Engineer: The target is a DUF4913 domain-containing protein from Bifidobacterium.

Target sequence: MQDSLAGELADMLDGEETAAESGQEQPKAYFANVWDFVYRWLRHMYKRRVSGNAARWSSTWFDCPEAVSRLTELWRVWEISRRDETTGMAVWWRDYCDPTMDRLMSETGPFADCEVNGRSTDPLPCALPPAGRFRDERTGEAYVIPADDGVI

Starting minibinder: DEEKIRLFEQLLDKFEYSVKVAEKNPEFKEYFKPPIENMMKSLKSLIKSADISEEGKKKFLELYKRAKKVLS

Modelled complex:
């Protein structure tokens, strides 16, 4: 019976080897572009009180060149780091993601003069971008902006 | 080593939050699946390469089961 923690842990560790050898090549990039990366995943990973003395954030972050630059590099490092199955994700969070997000949301960061509404966010707000602002970098074609994921 | 133990603890916190987010937003599971699976692989690797506490391993195992369920 697999009720013991030691037995369950051993089974879990063996499962990783099997999954790692699925025989399917990973895609070059998972997200279509930096906006896709932020919208579909990153913004869900931070719950902050966006207010004067707390975190600063803008739903139109893509209108800030510094934010676009930093988030684009964060996304590209994520795409590389996800292929390093040993410590890639741990290092990405510690060395890239948290420092980048701390800088962006800092009172001295690029959103210092932006939206301050005093509300806790869950997830961080992310407006739809203007048409044509982002390409689908997986295909090189125009990015199809989500109109409705069936929930939003 | 001590660095790997700290990496595990920090990543485990992110993993726990990620699993909870996925459970709250099942309609987005396909977008959360690669990030969560990547974190699981790194956490497994850290368990294999460092002396992770029994409490940490237990917490990871419980979250691992929840992740497999929500992403299935």
């Amino acid at each position: 019976m697999q009720d013991s923690l030691a037995g369950e842990l051993a089974d879990m560790l063996d499962g990783e080897e099997t999954a790692a050898e699925s025989g399917q090549e990973q895609p070059k990039a998972y997200f279509a572009n930096v906006w896709d990366f932020v919208y579909r995943w990153l913004r869900h990973m931070y719950k902050r009180r966006v207010s004067g003395n707390a975190a600063r954030w803008s739903s139109t972050w893509f209108d800030c060149p510094e934010a676009v630059s930093r988030l684009t590099e964060l996304w590209r490092v994520w795409e590389i780091s996800r292929r390093d199955e040993t410590t890639g994700m741990a290092v990405w969070w510690r060395d890239y993601c948290d420092p980048t997000m701390d800088r962006l949301m800092s009172e001295t960061g690029p959103f210092a003069d932006c939206e301050v509404n005093g509300r806790s966010t869950d997830p961080l707000p992310c407006a739809l971008p203007p048409a044509g602002r982002f390409r689908d970098e997986r295909t090189g074609e125009a990015y199809v902006i989500p109109a409705d994921d069936g929930v939003i | 080593d001590e660095e790997k133990i700290r990496l595990f603890e920090q990543l485990l916190d992110k993993f726990e939050y990620s699993v909870k987010v996925a459970e709250k937003n099942p309609e987005f599971k396909e977008y959360f699946k690669p990030p969560i699976e990547n974190m699981m692989k790194s956490l497994k690797s850290l368990i294999k390469s460092a002396d992770i506490s029994e409490e940490g391993k237990k917490k990871f195992l419980e979250l691992y089961k929840r992740a497999k369920k929500v992403l299935s």

Analyst: Every structure and binding outcome here is computed rather than measured.

Engineer: What do L11W in the binder's helix 1 and K65D in helix 3 do?

Analyst: They are predicted to weaken binding greatly. Leu11 rests against the target's Met89 and Ala90, and Lys65 pairs with its Glu8. The mutant cannot be placed reliably, so crowding and charge repulsion are only inferences. The starting sequence remains the working design.

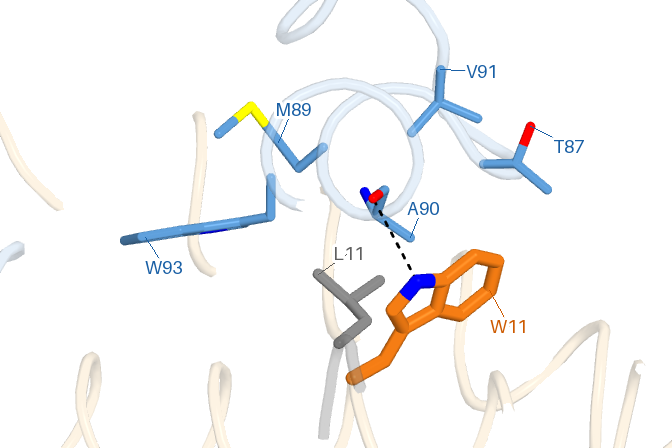
L11W, with the old side chain gray, the new one orange, and target residues including Met89, Ala90 and Trp93 blue. In every panel, a dashed line is a polar contact in that particular model; the text counts only contacts that most of the models share.

Engineer: And F28N in the loop, with L61E in helix 3?

Analyst: Binding is more likely, by the model, and this becomes the working design. Phe28 gives up the target's His44, and Leu61 its Leu5, Glu8 and Leu9. Neither replacement makes a steady contact, so the contacts don't explain the gain.

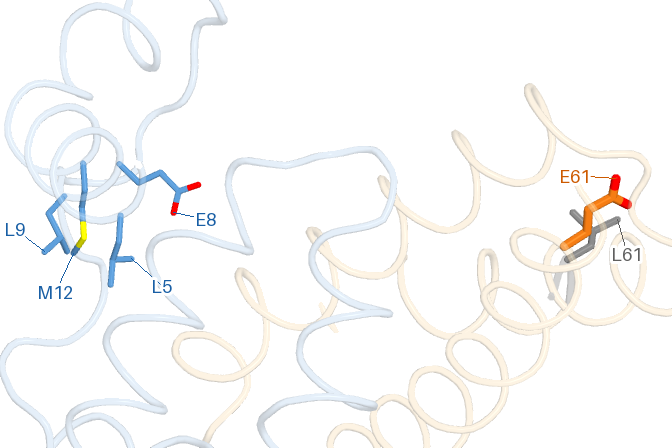
L61E beside target Leu5, Glu8, Leu9 and Met12.

Engineer: What about E30F and F32L in helix 2?

Analyst: Predicted binding weakens, so both are dropped. Position 30 loses its backbone hydrogen bond to target Tyr30. Phe32 lies against the target's Trp41 and His44, whereas leucine only grazes its Arg40 and Trp41, perhaps for lack of a broad ring.

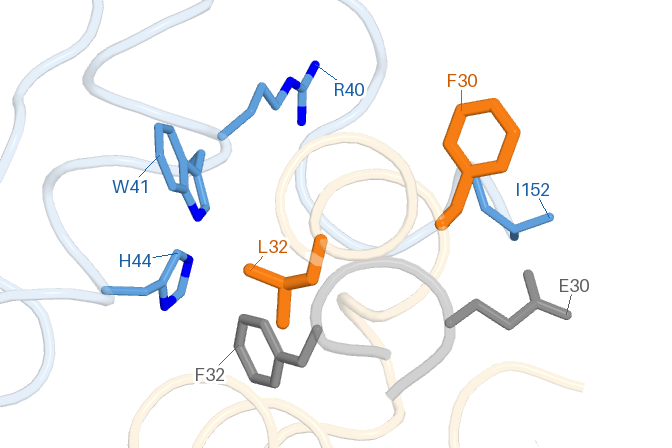
F32L and E30F with target Arg40, Trp41 and His44.

Engineer: How do Y17L in helix 1 and P35W in helix 2 fare?

Analyst: That design is far less likely to bind, by the model, and is discarded. Leu17 still meets target Met45. Pro35 nestles against the target's Trp41 and Trp78, and tryptophan also reaches its Met89, Trp92 and Trp93. Wider contact doesn't explain the loss, though proline's compact, rigid shape may matter.

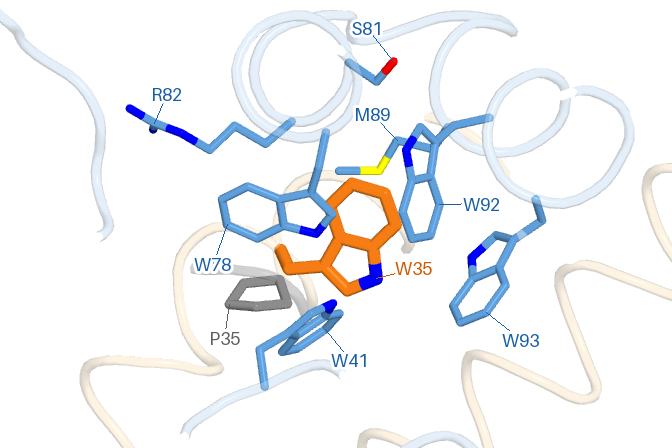
P35W among target Trp41, Trp78, Met89, Trp92 and Trp93.

Engineer: What happens with K41R and S42N in helix 2?

Analyst: They are predicted to strengthen binding greatly, and both enter the working design. Arg41 stays against target Glu85 but loses lysine's salt bridge. Where Ser42 hardly reaches the target, Asn42 hydrogen-bonds to its backbone at Asp84, Glu85, Gly88, Met89 and Ala90. An amide both donates and accepts hydrogen bonds, which plausibly suits this loop and helix start, although neither mutation is tested alone.

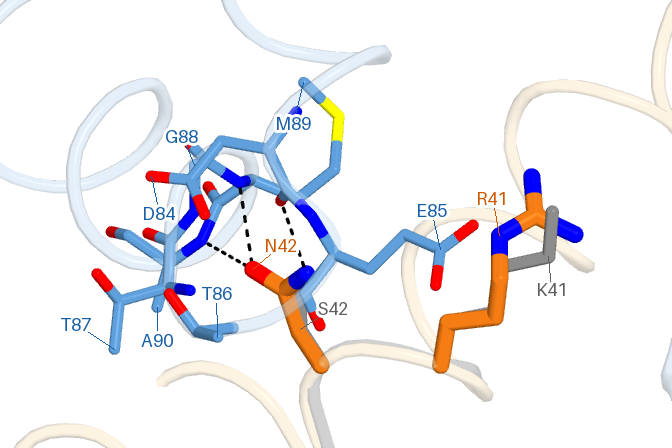
S42N and K41R along target Asp84 to Ala90, with the old binder laid onto the new pose.

Engineer: And L7W in helix 1, with K48L in helix 2?

Analyst: Weaker binding is predicted, so neither stays. Leu7 touches target Ala90 and Arg94; tryptophan keeps Arg94 but trades Ala90 for Thr87 and Val91. Leu48 loses lysine's contact with target Leu13, including a hydrogen bond to its backbone that a leucine side chain cannot make.

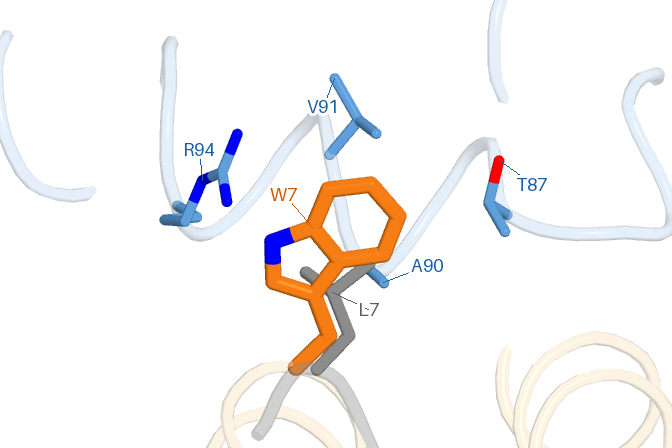
L7W near target Thr87, Ala90, Val91 and Arg94.

Engineer: What do Y17H and S18N do in helix 1?

Analyst: Predicted binding is about the same, and the working design stands. Both positions keep touching target Met45. His17 adds a hydrogen bond to the target's His44 backbone, and Asn18 to its Trp41. These may merely replace bonds to water.

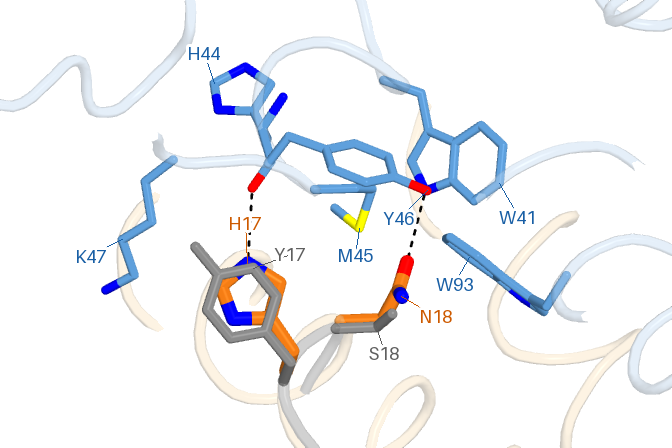
Y17H and S18N with target Trp41, His44 and Met45.

Engineer: How about E37K and R41N in helix 2?

Analyst: The design is about as likely to bind, by the model, and isn't adopted. Position 37 only skims the target, at Thr18 before and Ala19 after. Asn41 keeps arginine's contact with target Glu85, suggesting that positive charge is dispensable there.

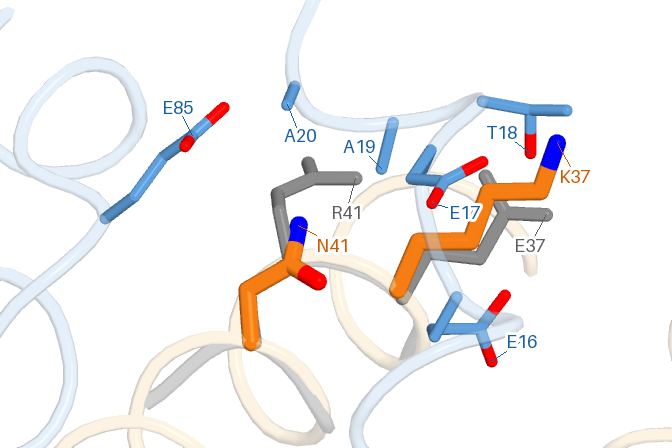
R41N and E37K with target Thr18, Ala19 and Glu85.

Engineer: And P34A in helix 2, with Y64F in helix 3?

Analyst: Modelled binding hardly changes, so neither is kept. Ala34 preserves proline's contact with target Tyr30 and adds a backbone hydrogen bond to it, while Phe64 loses tyrosine's hold on target Met12. The effects may cancel.

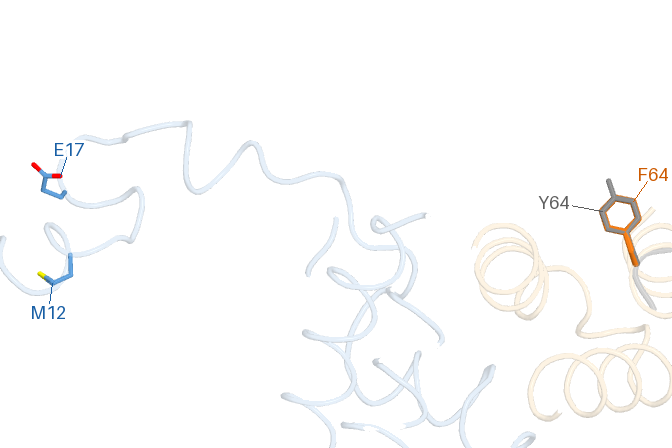
Y64F beside target Met12 and Glu17.

Engineer: What comes of Y17F and S18I?

Analyst: The pair is predicted to weaken binding and is set aside. Both still touch the target's Met45, with Phe17 adding its Lys47 and Ile18 its Trp41. However, binder Leu11 loses target Met89, and binder Lys65 loses target Met12. Branched isoleucine might shift the fit.

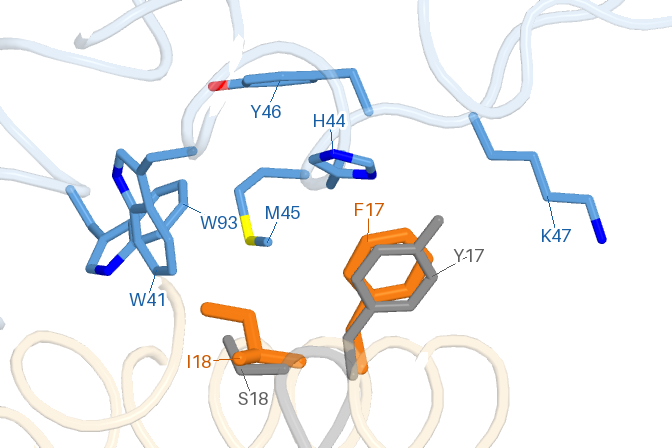
Y17F and S18I with target Trp41, Met45 and Lys47.

Engineer: And Y17F paired with N38D in helix 2?

Analyst: Stronger binding is predicted, making this the working design. Phe17 again reaches target Met45 and Lys47. Asp38 retains asparagine's contacts with target Arg82 and Met89 and adds a salt bridge to that arginine. Complementary charge in a similar shape is a plausible reason, though Phe17 may contribute.

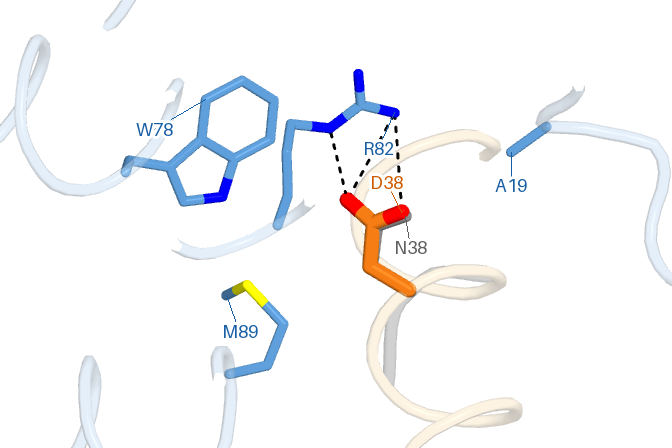
N38D near target Trp78, Arg82 and Met89.

Engineer: What do L7V and D38A do?

Analyst: They make binding less likely, by the model, and are dropped. The shorter Val7 only brushes target Ala90 and Arg94, which leucine rests on. Ala38 still touches target Arg82 and Met89 but has no charge for the salt bridge. Either loss could matter.

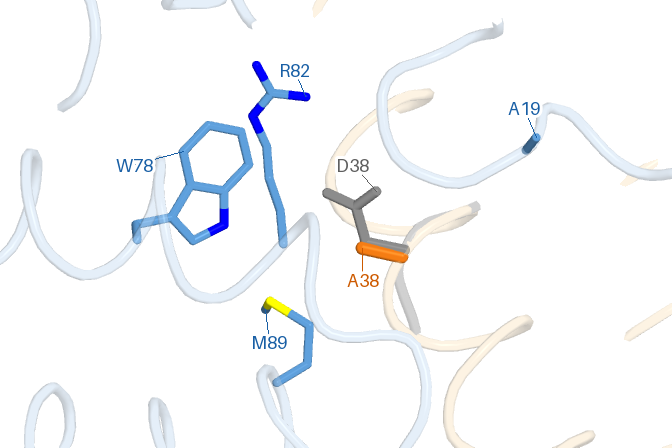
D38A near target Trp78, Arg82 and Met89.

Engineer: How do F32H and N42Q fare?

Analyst: Binding is predicted to weaken, so the working design holds. His32 keeps target His44 but loses Trp41. Gln42 still bonds to the target's backbone, exchanging Glu85 and Ala90 for Ser81 and Arg82. Its extra length may displace the binder, whose Lys14 loses a salt bridge with target Asp98.

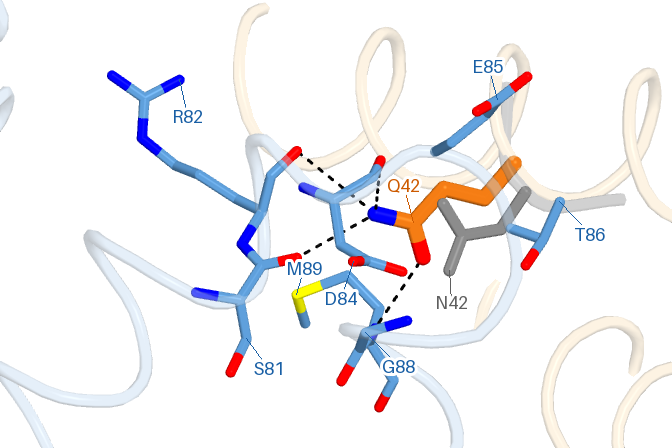
N42Q with target Ser81, Arg82, Asp84, Gly88 and Met89.

Engineer: What about Y31K and K33R in helix 2?

Analyst: By the model, this design is less likely to bind, and it isn't kept. Position 33 has no stable contact either way. Lys31 touches target Arg40 as tyrosine does, but swapping a ring for a positive charge beside arginine may be unfavorable.

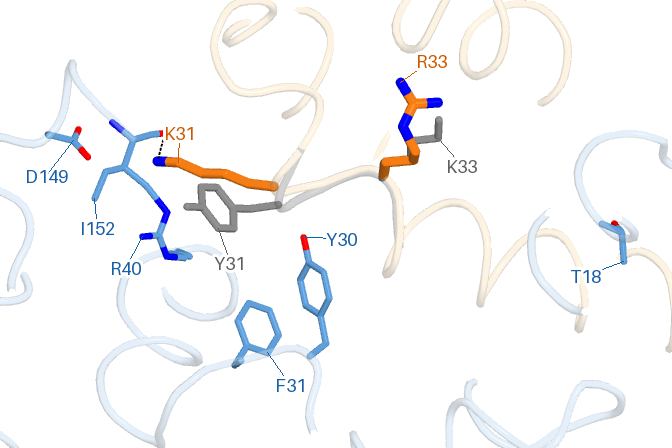
Y31K and K33R with target Tyr30, Phe31 and Arg40.

Engineer: And F32Y with E37F?

Analyst: These mutations are predicted to weaken binding, so neither carries forward. Tyr32 holds target His44 but loses Trp41, echoing histidine. Phe37 keeps glutamate's contact with target Glu17 and adds Glu21 and Ser22, polar neighbors that probably offer a hydrophobic ring little.

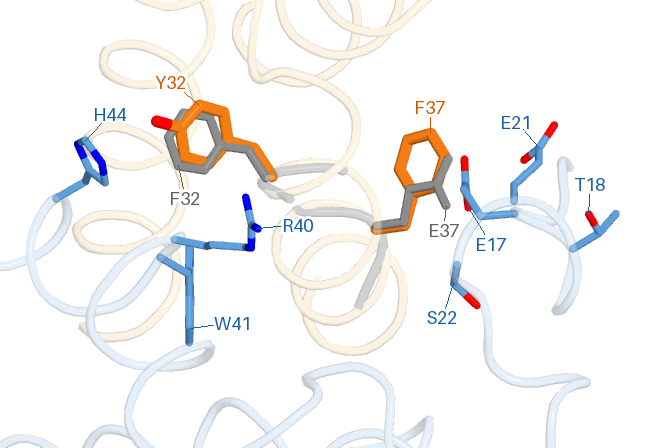
F32Y and E37F with target Glu17, Glu21, Ser22, Trp41 and His44.

Engineer: What happens with L11W and N42K?

Analyst: Binding becomes far less likely, by the model, and both are rejected. Leu11 sits against target Ala90 and Asn42 bonds to the nearby target backbone, but the mutant has no dependable placement. Lysine's side chain cannot accept hydrogen bonds as the amide can. Both designs containing L11W fare badly, which casts suspicion on its bulk without isolating it.

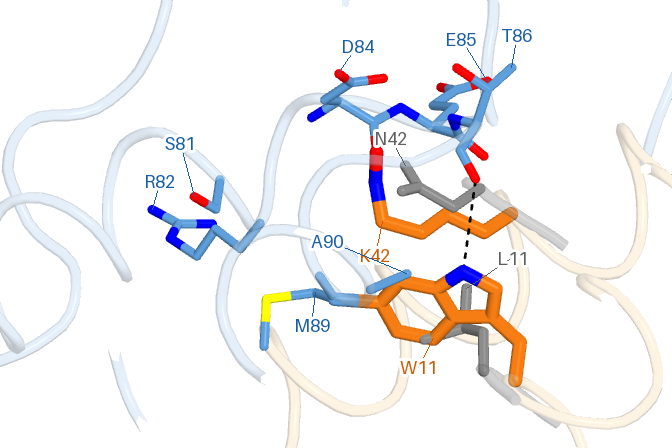
N42K and L11W with target Asp84, Glu85, Met89 and Ala90.

Engineer: And S18R in helix 1, with F60L in helix 3?

Analyst: Much weaker binding is predicted, leaving the working design unchanged. Ser18 only lightly touches target Met45, as Phe60 does target Leu9, so those contacts explain little, and no trustworthy complex emerges for the mutant. Arginine may fit poorly beside the target's hydrophobic residues, or Phe60 may support the binder's fold.

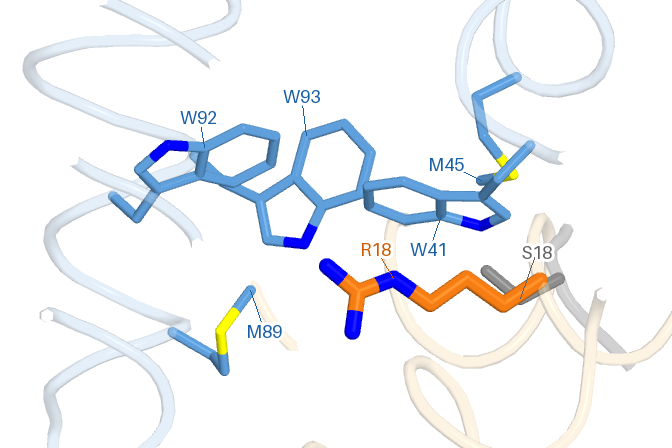
S18R near target Trp41, Met45 and Trp93, with the variant laid onto the earlier design's pose.

Engineer: Which design is best overall?

Analyst: The one carrying Y17F, F28N, N38D, K41R, S42N and L61E. By the model, it is far more likely to bind than the start, and its interface is predicted with confidence.

Final sequence: DEEKIRLFEQLLDKFEFSVKVAEKNPENKEYFKPPIEDMMRNLKSLIKSADISEEGKKKFEELYKRAKKVLS

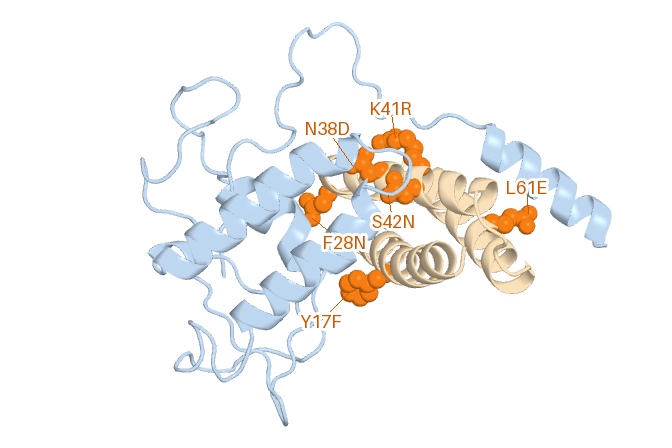
The final complex, with the target pale blue, the binder pale orange, and side chains that differ from the start as orange spheres.

Engineer: What does this target want from a binder?

Analyst: The mutations come in pairs, so individual preferences are inferred. In helix 2, the predictions favor asparagine at 42 for the target's backbone between Asp84 and Ala90, and aspartate at 38 opposite its Arg82. They also favor phenylalanine at 32 and compact proline at 35 against target Trp41, tyrosine at 31 beside target Arg40, and lysine at 48 reaching target Leu13.

In helix 1, they favor medium-sized hydrophobic leucines at 7 and 11 around target Ala90. Position 17 accepts several aromatic rings against target Met45, while 18 does best small and polar. Binder positions 28 and 61 tolerate polar residues.

The predictions argue against tryptophan at binder positions 7, 11 and 35, isoleucine or arginine at 18, longer side chains at 42, and replacements at 32 that loosen contact with the target's Trp41.